Scientist: The target is the RNA polymerase sigma-70 ECF-like HTH domain-containing protein from Planctomyces sp. SH-PL14, and the binder is a nanobody. Residues are numbered sequentially along each chain.

Target: MSGLPDDYEARLAVLEDPTLKRVAILGLEGLDVIDIAGILGVTQVYVRRRLQIIRLIWAEKWSPPDFGQPDGLPR

Starting nanobody: QVQLQESGGGLVQAGGSLRLTCALSERASDDDVLGWFRQPPGKEREFVASLLVSDGSTHYTDSVKGRFTISRDNAENTLYLQMNSLKTEDTAVYYCAALVLRGSPGIPDYLYWGQGTQVTVSS

The predicted pose of the binder on its target:
């Protein structure tokens, strides 16, 4: 019943900035942008900006995804 | 297919400045994320800075905050990295990158890289 990806620890380790890491943790737990923003006390735009940065950083280490393959983060 | 070409690298003394330029072969779309990475000698490539095309917002790794500025010229289809107050630890091959996000199901996102430009900061 775990929703966490197999490379969870490695993905978080490359996110040095804690504002990115907090967003990534909540997204990997299955929360959507609205819920993440509410929990962190920030705007949805703040969350979406961080998600885009996270995707860039992860793409360097973990090749761009195949057809329909999710990175586990909300859009 | 987008092609990226960096320029502006070179040898500079510590405390100096350089401006890196990245020419993109195609205009970036609003969904794209542009960025700079660097690979120091004997180390893995690491994130430096990013710019979101949609609203121009930027993000920097802690070691370059306040010294480096990422920016974009929409008309010239060009990404810049202004590097001020350079330190010897900034010595690296610098790469520009573009993450091209696709909105359509079944079409994957793509990360494109330039060939890199060498920056060497001497004491």
């Amino acid at each position: 019943m775990s929703g966490l990806p197999d490379d969870y620890e490695a993905r978080l380790a490359v996110l040095e900035d804690p504002t990115l890491k907090r967003v990534a943790i909540l997204g990997l737990e299955g929360l959507d942008v609205i819920d993440i923003a509410g929990i962190l006390g920030v705007t949805q735009v703040y969350v979406r900006r961080r998600l885009q940065i996270i995707r860039l950083i992860w793409a360097e280490k973990w090749s761009p995804p195949d057809f329909g393959q999710p990175d586990g983060l909300p859009r | 297919q987008v092609q990226l070409q960096e320029s502006g690298g070179g040898l500079v003394q510590a405390g100096g400045s350089l401006r890196l330029t990245c020419a993109l072969s195609e205009r970036a779309s609003d969904d794209d994320v542009l960025g700079w990475f660097r690979q120091p000698p004997g180390k893995e490539r690491e994130f430096v800075a990013s710019l979101l095309v949609s609203d121009g917002s930027t993000h920097y790794t802690d070691s370059v905050k306040g010294r480096f500025t990422i920016s974009r010229d929409n008309a010239e289809n060009t990404l810049y990295l202004q590097m001020n107050s350079l330190k010897t630890e900034d010595t690296a091959v610098y790469y520009c990158a573009a993450l091209v996000l696709r909105g359509s199901p079944g079409i994957p996102d793509y990360l494109y890289w330039g060939q890199g430009t060498q920056v060497t900061v001497s004491s």

Nothing here comes from a lab: the structures are computed, and each mutation's effect is judged by how well a model rates the predicted interface. The first trial pairs L52D in CDR2 with G106D in CDR3. How does it do?

Colleague: It ranks worse than the reference, so neither mutation is kept. In the reference, L52 packs against the target's R49 and Q52, while G106 only grazes F67. The model can't place the variant confidently, so its new contacts are unknown. Perhaps a short charged side chain can't replace leucine's greasy packing, even with an arginine nearby, but the two mutations aren't separated.

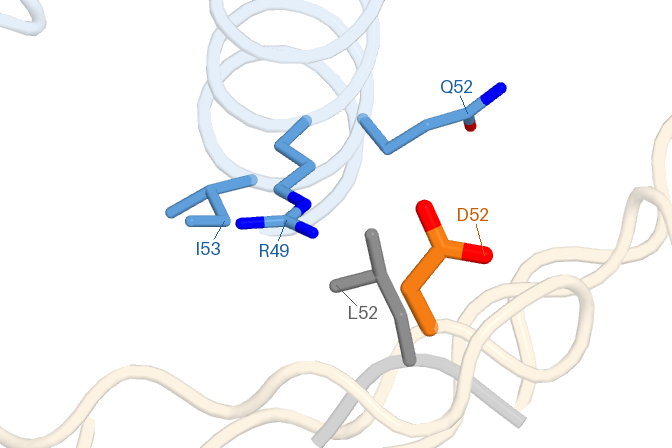
Close-up of L52D, with the old side chain gray, the new one orange and the target's R49, Q52 and I53 blue. In every panel, a dashed line is a polar contact in that particular model; the text follows the consensus of the predictions, so the two can differ.

Scientist: Next is G35K, alone, at the end of CDR1. What does a long, charged side chain do there?

Colleague: The predicted effect is negative, and G35 stays. That glycine has only a slight contact with the target's L56, and with lysine the model finds no pose it trusts. A likely reason is size and charge: lysine brings a long, positive chain to a spot that held no side chain, beside a greasy target residue.

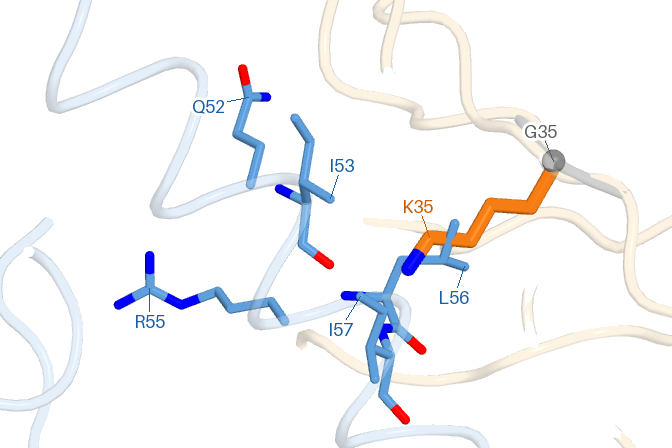
Close-up of G35K, laid onto the earlier design's pose, with the target's Q52, I53, R55, L56 and I57.

Scientist: Now P108H, a single mutation in CDR3. Does swapping a rigid proline for a polar, aromatic histidine matter?

Colleague: It is a far better predicted binder, so H108 joins the reference. The direct contacts don't explain so large a gain. P108 lightly touches the target's P65, D66 and F67, and H108 keeps only a light touch on F67. The whole pose shifts, though, and the backbone of R45, in the framework, gains an H-bond to the target's K61. Relief from proline's stiffness may contribute, but that is a guess.

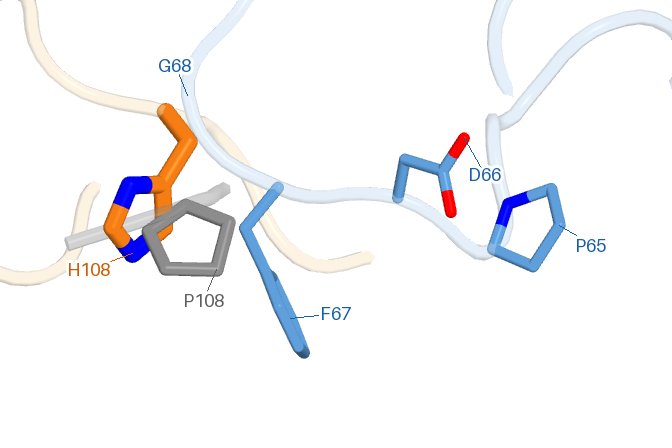
Close-up of P108H, with the target's P65, D66, F67 and G68.

Scientist: With H108 in place, the next trial combines D55L in CDR2 with I107W in CDR3. Both new side chains are greasy. Better or worse?

Colleague: Far worse, so both are dropped. D55 forms a salt bridge with the target's R49, and L55 makes no steady contact at all. W107 merely grazes the target's E9, where I107 had no steady contact. The nanobody also sits differently, which blurs the comparison, but losing an opposite-charge pair probably hurts.

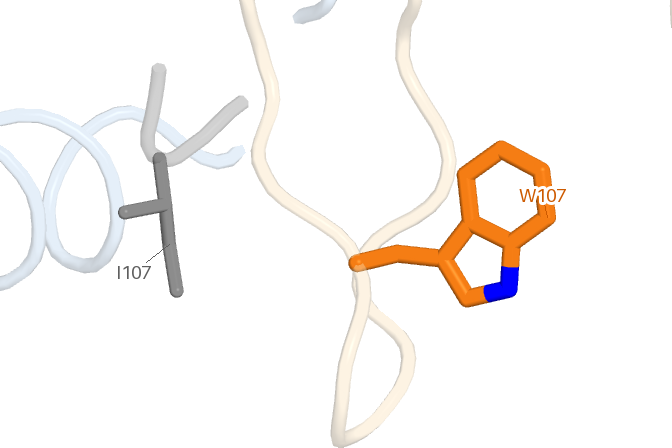
Close-up of I107W, with the old binder laid onto the new pose and no target residue close enough to be drawn.

Scientist: Three at once now: S54I in CDR2, with S104Y and Y110K in CDR3. What is the verdict?

Colleague: This one scores above the reference, and all three mutations are carried forward. S54 had no steady contact, whereas I54 packs on the target's R49. Y104 and K110 touch nothing steadily, just like the residues they replace. Elsewhere, the framework's D62 packs on the target's E16 and H-bonds to it through its backbone, while S57 loses its packing on R49 and L111 its packing on E60. The larger, greasier side chain at 54 may help, but the trial can't assign the credit.

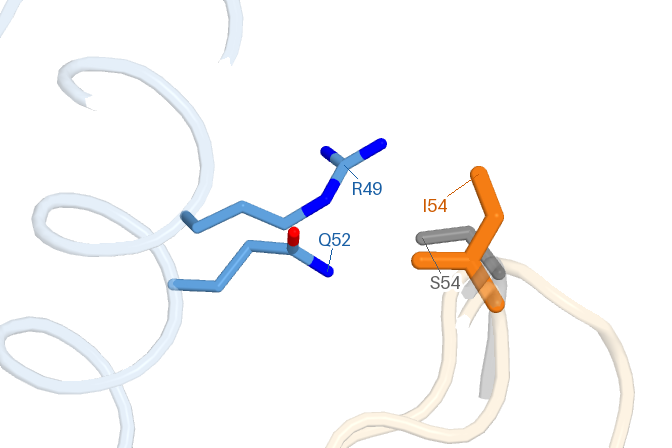
Close-up of S54I, with the target's R49 and Q52.

Scientist: The next trial has L34F in CDR1, L52H in CDR2 and H108N in CDR3. Two of them add polar groups at or near the target. Does that pay?

Colleague: No, it ranks far worse, and the reference stands. Yet new H-bonds do appear: H52 bonds to the target's Q52 and to the backbone of R49, and N108 to the backbone of P65. F34 touches L56 only lightly, as L34 did. Against that, V33 no longer packs on L56, I54 comes off R49, and R45 loses its backbone H-bond to K61. Extra H-bonds apparently don't make up for the disturbed packing, though no single mutation can be blamed.

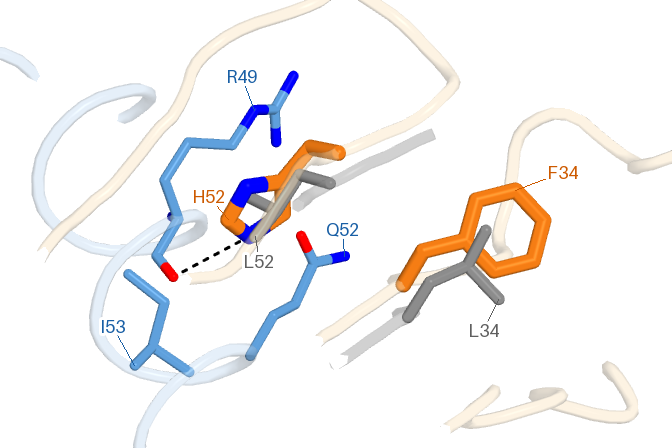
Close-up of L52H and L34F, with the target's R49, Q52 and I53.

Scientist: Then L52V, a smaller greasy residue in CDR2, with P105W and G106Y adding aromatic bulk in CDR3. How does that fare?

Colleague: It is a poorer predicted binder, and none of the three is kept. V52 still packs on the target's R49 and Q52. W105 finds packing on P74, and Y106 brushes G72 and L73. One clear loss is I54's packing on R49. So the new aromatic contacts don't bring a gain, and the contact changes don't say which mutation costs most.

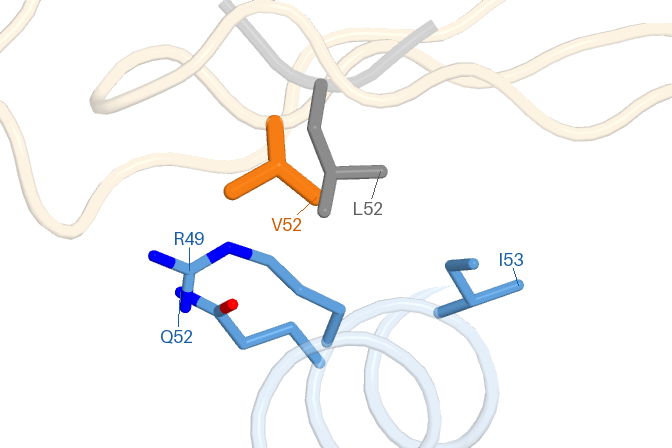
Close-up of L52V, with the target's R49, Q52 and I53.

Scientist: What about I54S, which restores the original serine, together with G106R in CDR3?

Colleague: The predicted effect is roughly neutral, so the reference keeps I54 and G106. S54 gives up the packing on the target's R49 and only grazes Q52, but S57 packs on R49 instead. R106 lightly touches F67 and G68, while its neighbours P105 and I107 pack on F67 and R75. D62 loses its packing on E16. Gains and losses may simply cancel.

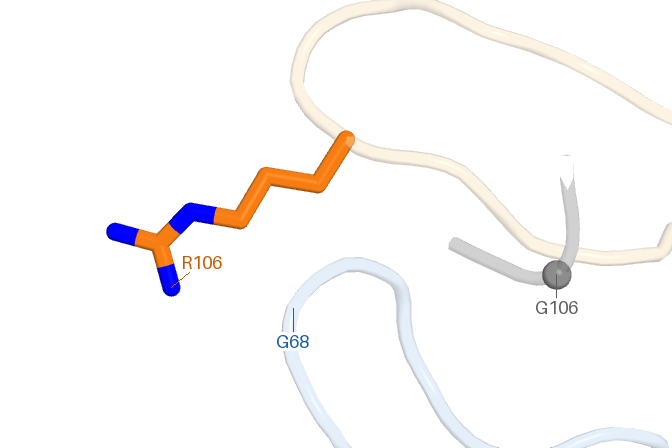
Close-up of G106R, with the old binder laid onto the new pose and the target's G68.

Scientist: L99W comes next, on its own in CDR3. Is a bigger aromatic side chain an improvement?

Colleague: It is expected to hurt, and badly, so L99 stays. L99 packs on the target's R55 and L56, and the tryptophan variant gets no reliable pose. The likeliest reason is size: the space that holds leucine may not take a much larger side chain.

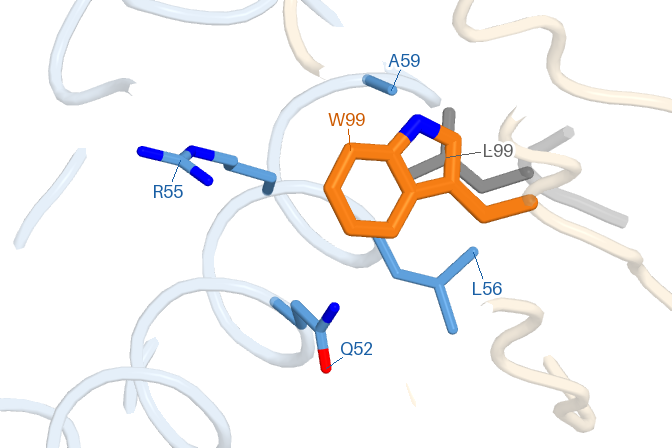
Close-up of L99W, with the target's Q52, R55, L56 and A59.

Scientist: And if the same position turns polar, with L99N, alongside the gentle change L111I, also in CDR3?

Colleague: That scores far below the reference, and both leucines remain. L99 packs on R55 and L56, and L111 on the target's A59. The model settles on no dependable arrangement for the variant. Polar asparagine is a poor match for a greasy contact, which may be the main problem, but L111I could contribute too.

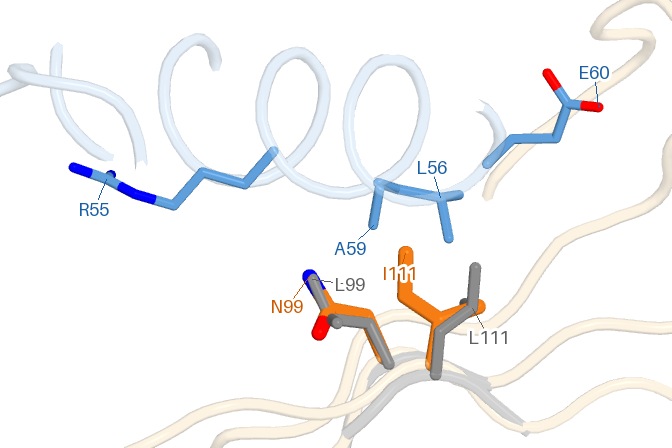
Close-up of L99N and L111I, laid onto the earlier design's pose, with the target's R55, L56, A59 and E60.

Scientist: Now two CDR3 glycines change: G103E and G106S. Any effect?

Colleague: A positive one: the pair ranks better, and both mutations enter the reference. Neither new side chain steadily touches the target, so any benefit must be indirect. Nearby, I107 now packs on the target's R75, and D109 gains a salt bridge with R55, although it also sits near the like-charged D71. Replacing glycines may make the loop less floppy, but the contacts can't confirm it.

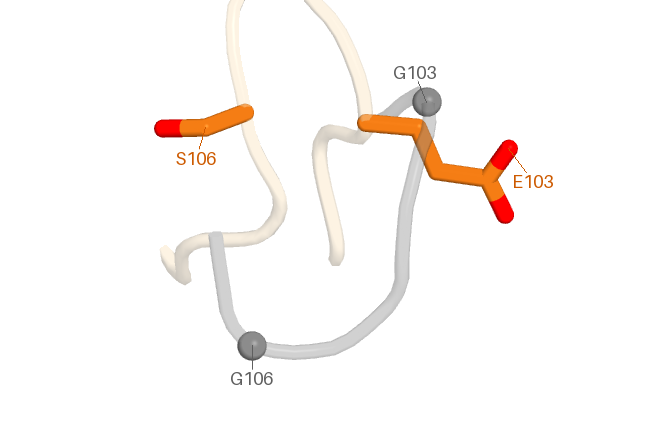
Close-up of G106S and G103E, with the old binder laid onto the new pose and no target residue close enough to be drawn.

Scientist: From that reference, a trial makes V33I and L34V in CDR1 and L99P in CDR3. All stay nonpolar. Is that enough?

Colleague: Apparently not: it ranks far worse, and all three are discarded. V33 packs on the target's Q52 and L56, L34 touches L56 lightly, and L99 packs on R55 and L56. No trustworthy pose emerges for the variant. Proline's rigidity could well upset the loop, but the trial doesn't separate it from the CDR1 changes.

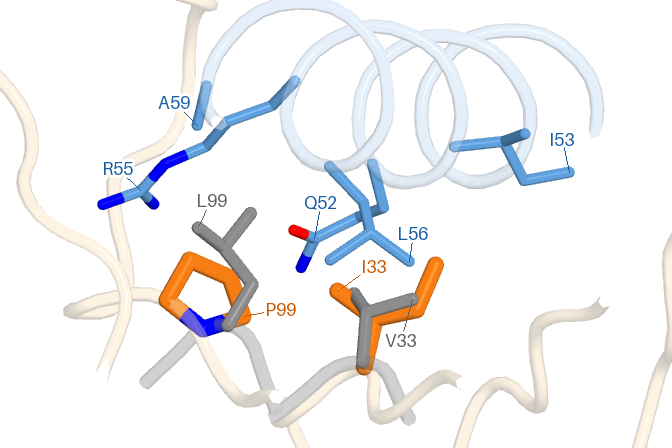
Close-up of V33I and L99P, with the target's Q52, I53, R55, L56 and A59.

Scientist: Next, V33T in CDR1 with L99F in CDR3. Does phenylalanine suit position 99?

Colleague: The pair is a poorer predicted binder and isn't adopted. F99 actually packs on more of the target: R55, L56, A59 and P64. But T33 keeps only L56 and loses Q52, and D109 loses its salt bridge with R55. More contact at one position may come at the expense of its neighbours.

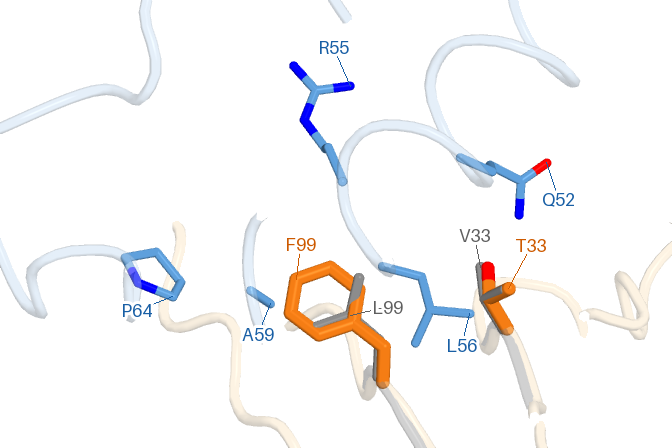
Close-up of L99F and V33T, with the target's Q52, R55, L56, A59 and P64.

Scientist: Then D32Y in CDR1, D55T in CDR2 and K110G in CDR3, which remove three charges. What happens?

Colleague: The trial ranks far worse, and the charged residues stay. In the reference, D55 pairs with the target's R49 and K110 with its D66, while D32 only grazes Q52. The variant has no pose worth reading. Neither threonine nor glycine can form a salt bridge, so losing both pairs is a plausible cause.

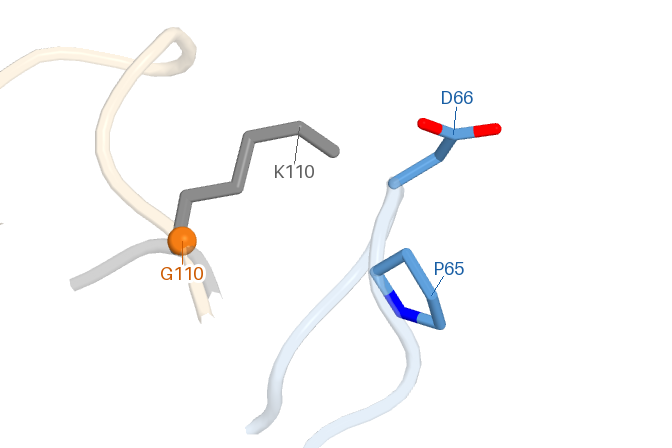
Close-up of K110G, laid onto the earlier design's pose, with the target's P65 and D66.

Scientist: What of V33S, L52T and K110F, spread over all three CDRs?

Colleague: It falls below the reference, so none is retained. S33 only skims the target's Q52 and L56, T52 keeps R49 but loses Q52, and F110 has no steady contact in place of the salt bridge with D66. F37 and R45 also stop packing on E60. Smaller, more polar side chains at 33 and 52 probably fill the greasy contact less well.

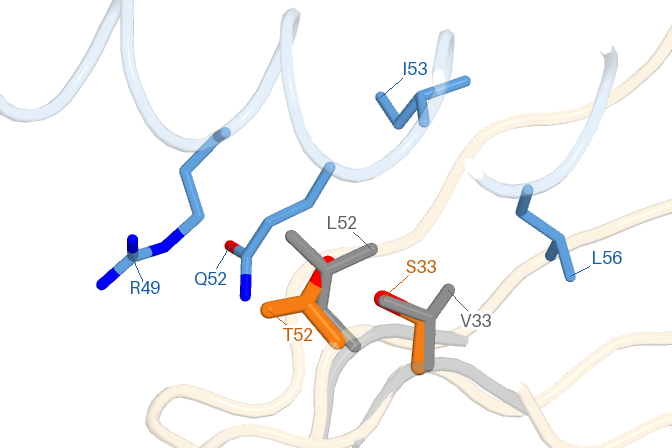
Close-up of L52T and V33S, with the target's R49, Q52, I53 and L56.

Scientist: V33S returns, this time with L111K in CDR3. Could a lysine work near the target's acidic E60?

Colleague: The prediction says no: the effect is strongly negative, and V33 and L111 stay. L111 packs on A59 and E60, and the variant's pose is too uncertain to show whether K111 ever meets E60. Burying a charge where leucine packed is a likely cost, with V33S perhaps adding to it.

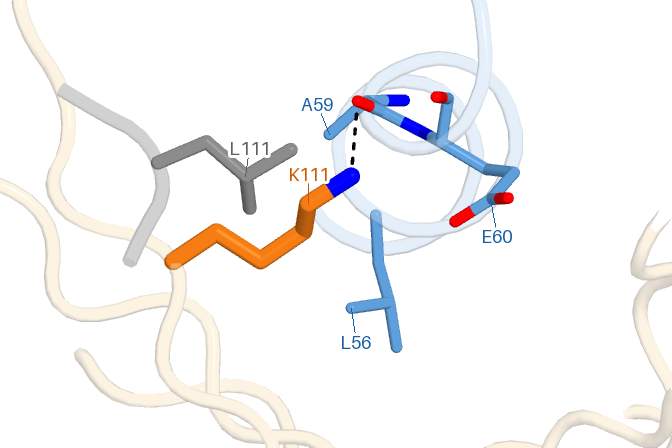
Close-up of L111K, with the target's L56, A59 and E60.

Scientist: Now L99I by itself, the mildest swap yet at that position. Is it tolerated?

Colleague: It isn't: L99I ranks far worse, so leucine holds its place. L99's packing on R55 and L56 can't be compared with the variant's, since no firm pose is found. Isoleucine is just as greasy and about as large, so the difference may lie in its branched shape.

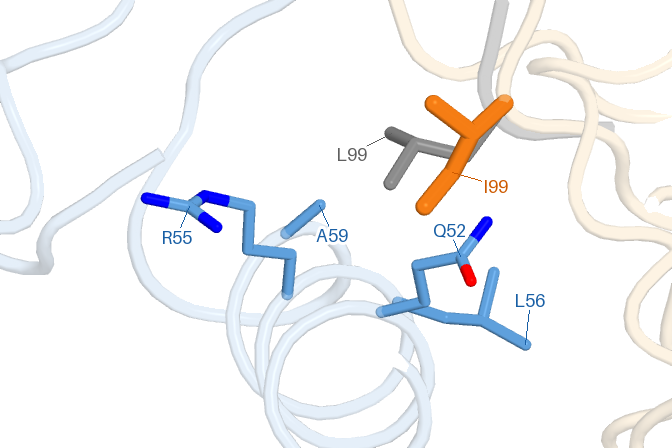
Close-up of L99I, laid onto the earlier design's pose, with the target's Q52, R55, L56 and A59.

Scientist: And I54Q, L99M and D109S together?

Colleague: Much worse again, and the reference is unchanged. I54 packs on R49, L99 on R55 and L56, and D109 pairs with R55 and R75. The variant can't be placed with confidence. Serine can't keep D109's salt bridges, which may matter, but the three changes can't be told apart.

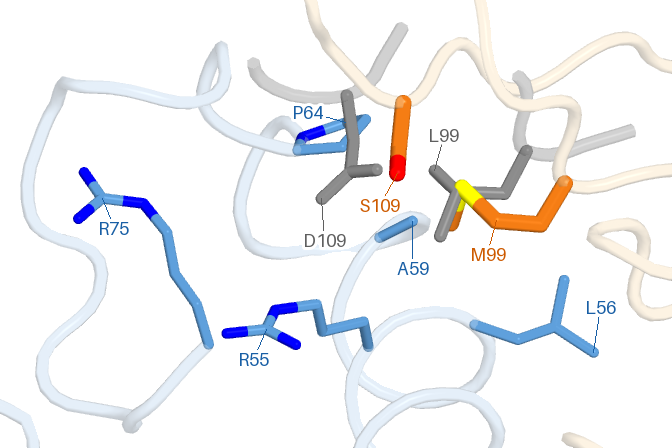
Close-up of L99M and D109S, with the target's R55, L56, A59, P64 and R75.

Scientist: Which design comes out on top, then?

Colleague: The reference from the G103E and G106S trial, which ranks far better than the start. It carries S54I, G103E, S104Y, G106S, P108H and Y110K.

Final nanobody: QVQLQESGGGLVQAGGSLRLTCALSERASDDDVLGWFRQPPGKEREFVASLLVIDGSTHYTDSVKGRFTISRDNAENTLYLQMNSLKTEDTAVYYCAALVLREYPSIHDKLYWGQGTQVTVSS

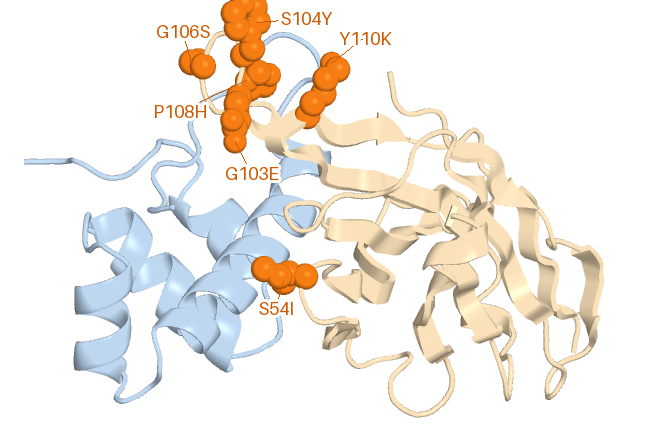
The whole final complex, with the target pale blue, the binder pale orange and the side chains that differ from the start as orange spheres.

Scientist: So what does this target want from a binder?

Colleague: The predictions favor a greasy centre ringed by matched charges. L99, against R55 and L56, is the firmest lesson: all six replacements rank worse, W and I on their own. V33 and L52, around R49, Q52 and L56, also look best as they are, as does L111 on A59 and E60, though their replacements were always tested in company.

Around them, acids suit the target's arginines: D55 faces R49, and D109 faces R55 and R75. K110 suits D66. Every trial that removes one of these charges ranks worse, but always alongside other changes. In the framework, E44 pairs with K61 and R45 with E60, and neither was varied.

Position 54 is less strict: I54 packs on R49, yet serine came out about even when paired with G106R. At 108, histidine is clearly favored over proline, for reasons the contacts don't show. Position 106 hardly touches the target, and its results depend on what changes with it.

What to avoid, by these predictions, is lysine at 35, any of the tested swaps at 99, and trading central packing for extra H-bonds or aromatic bulk.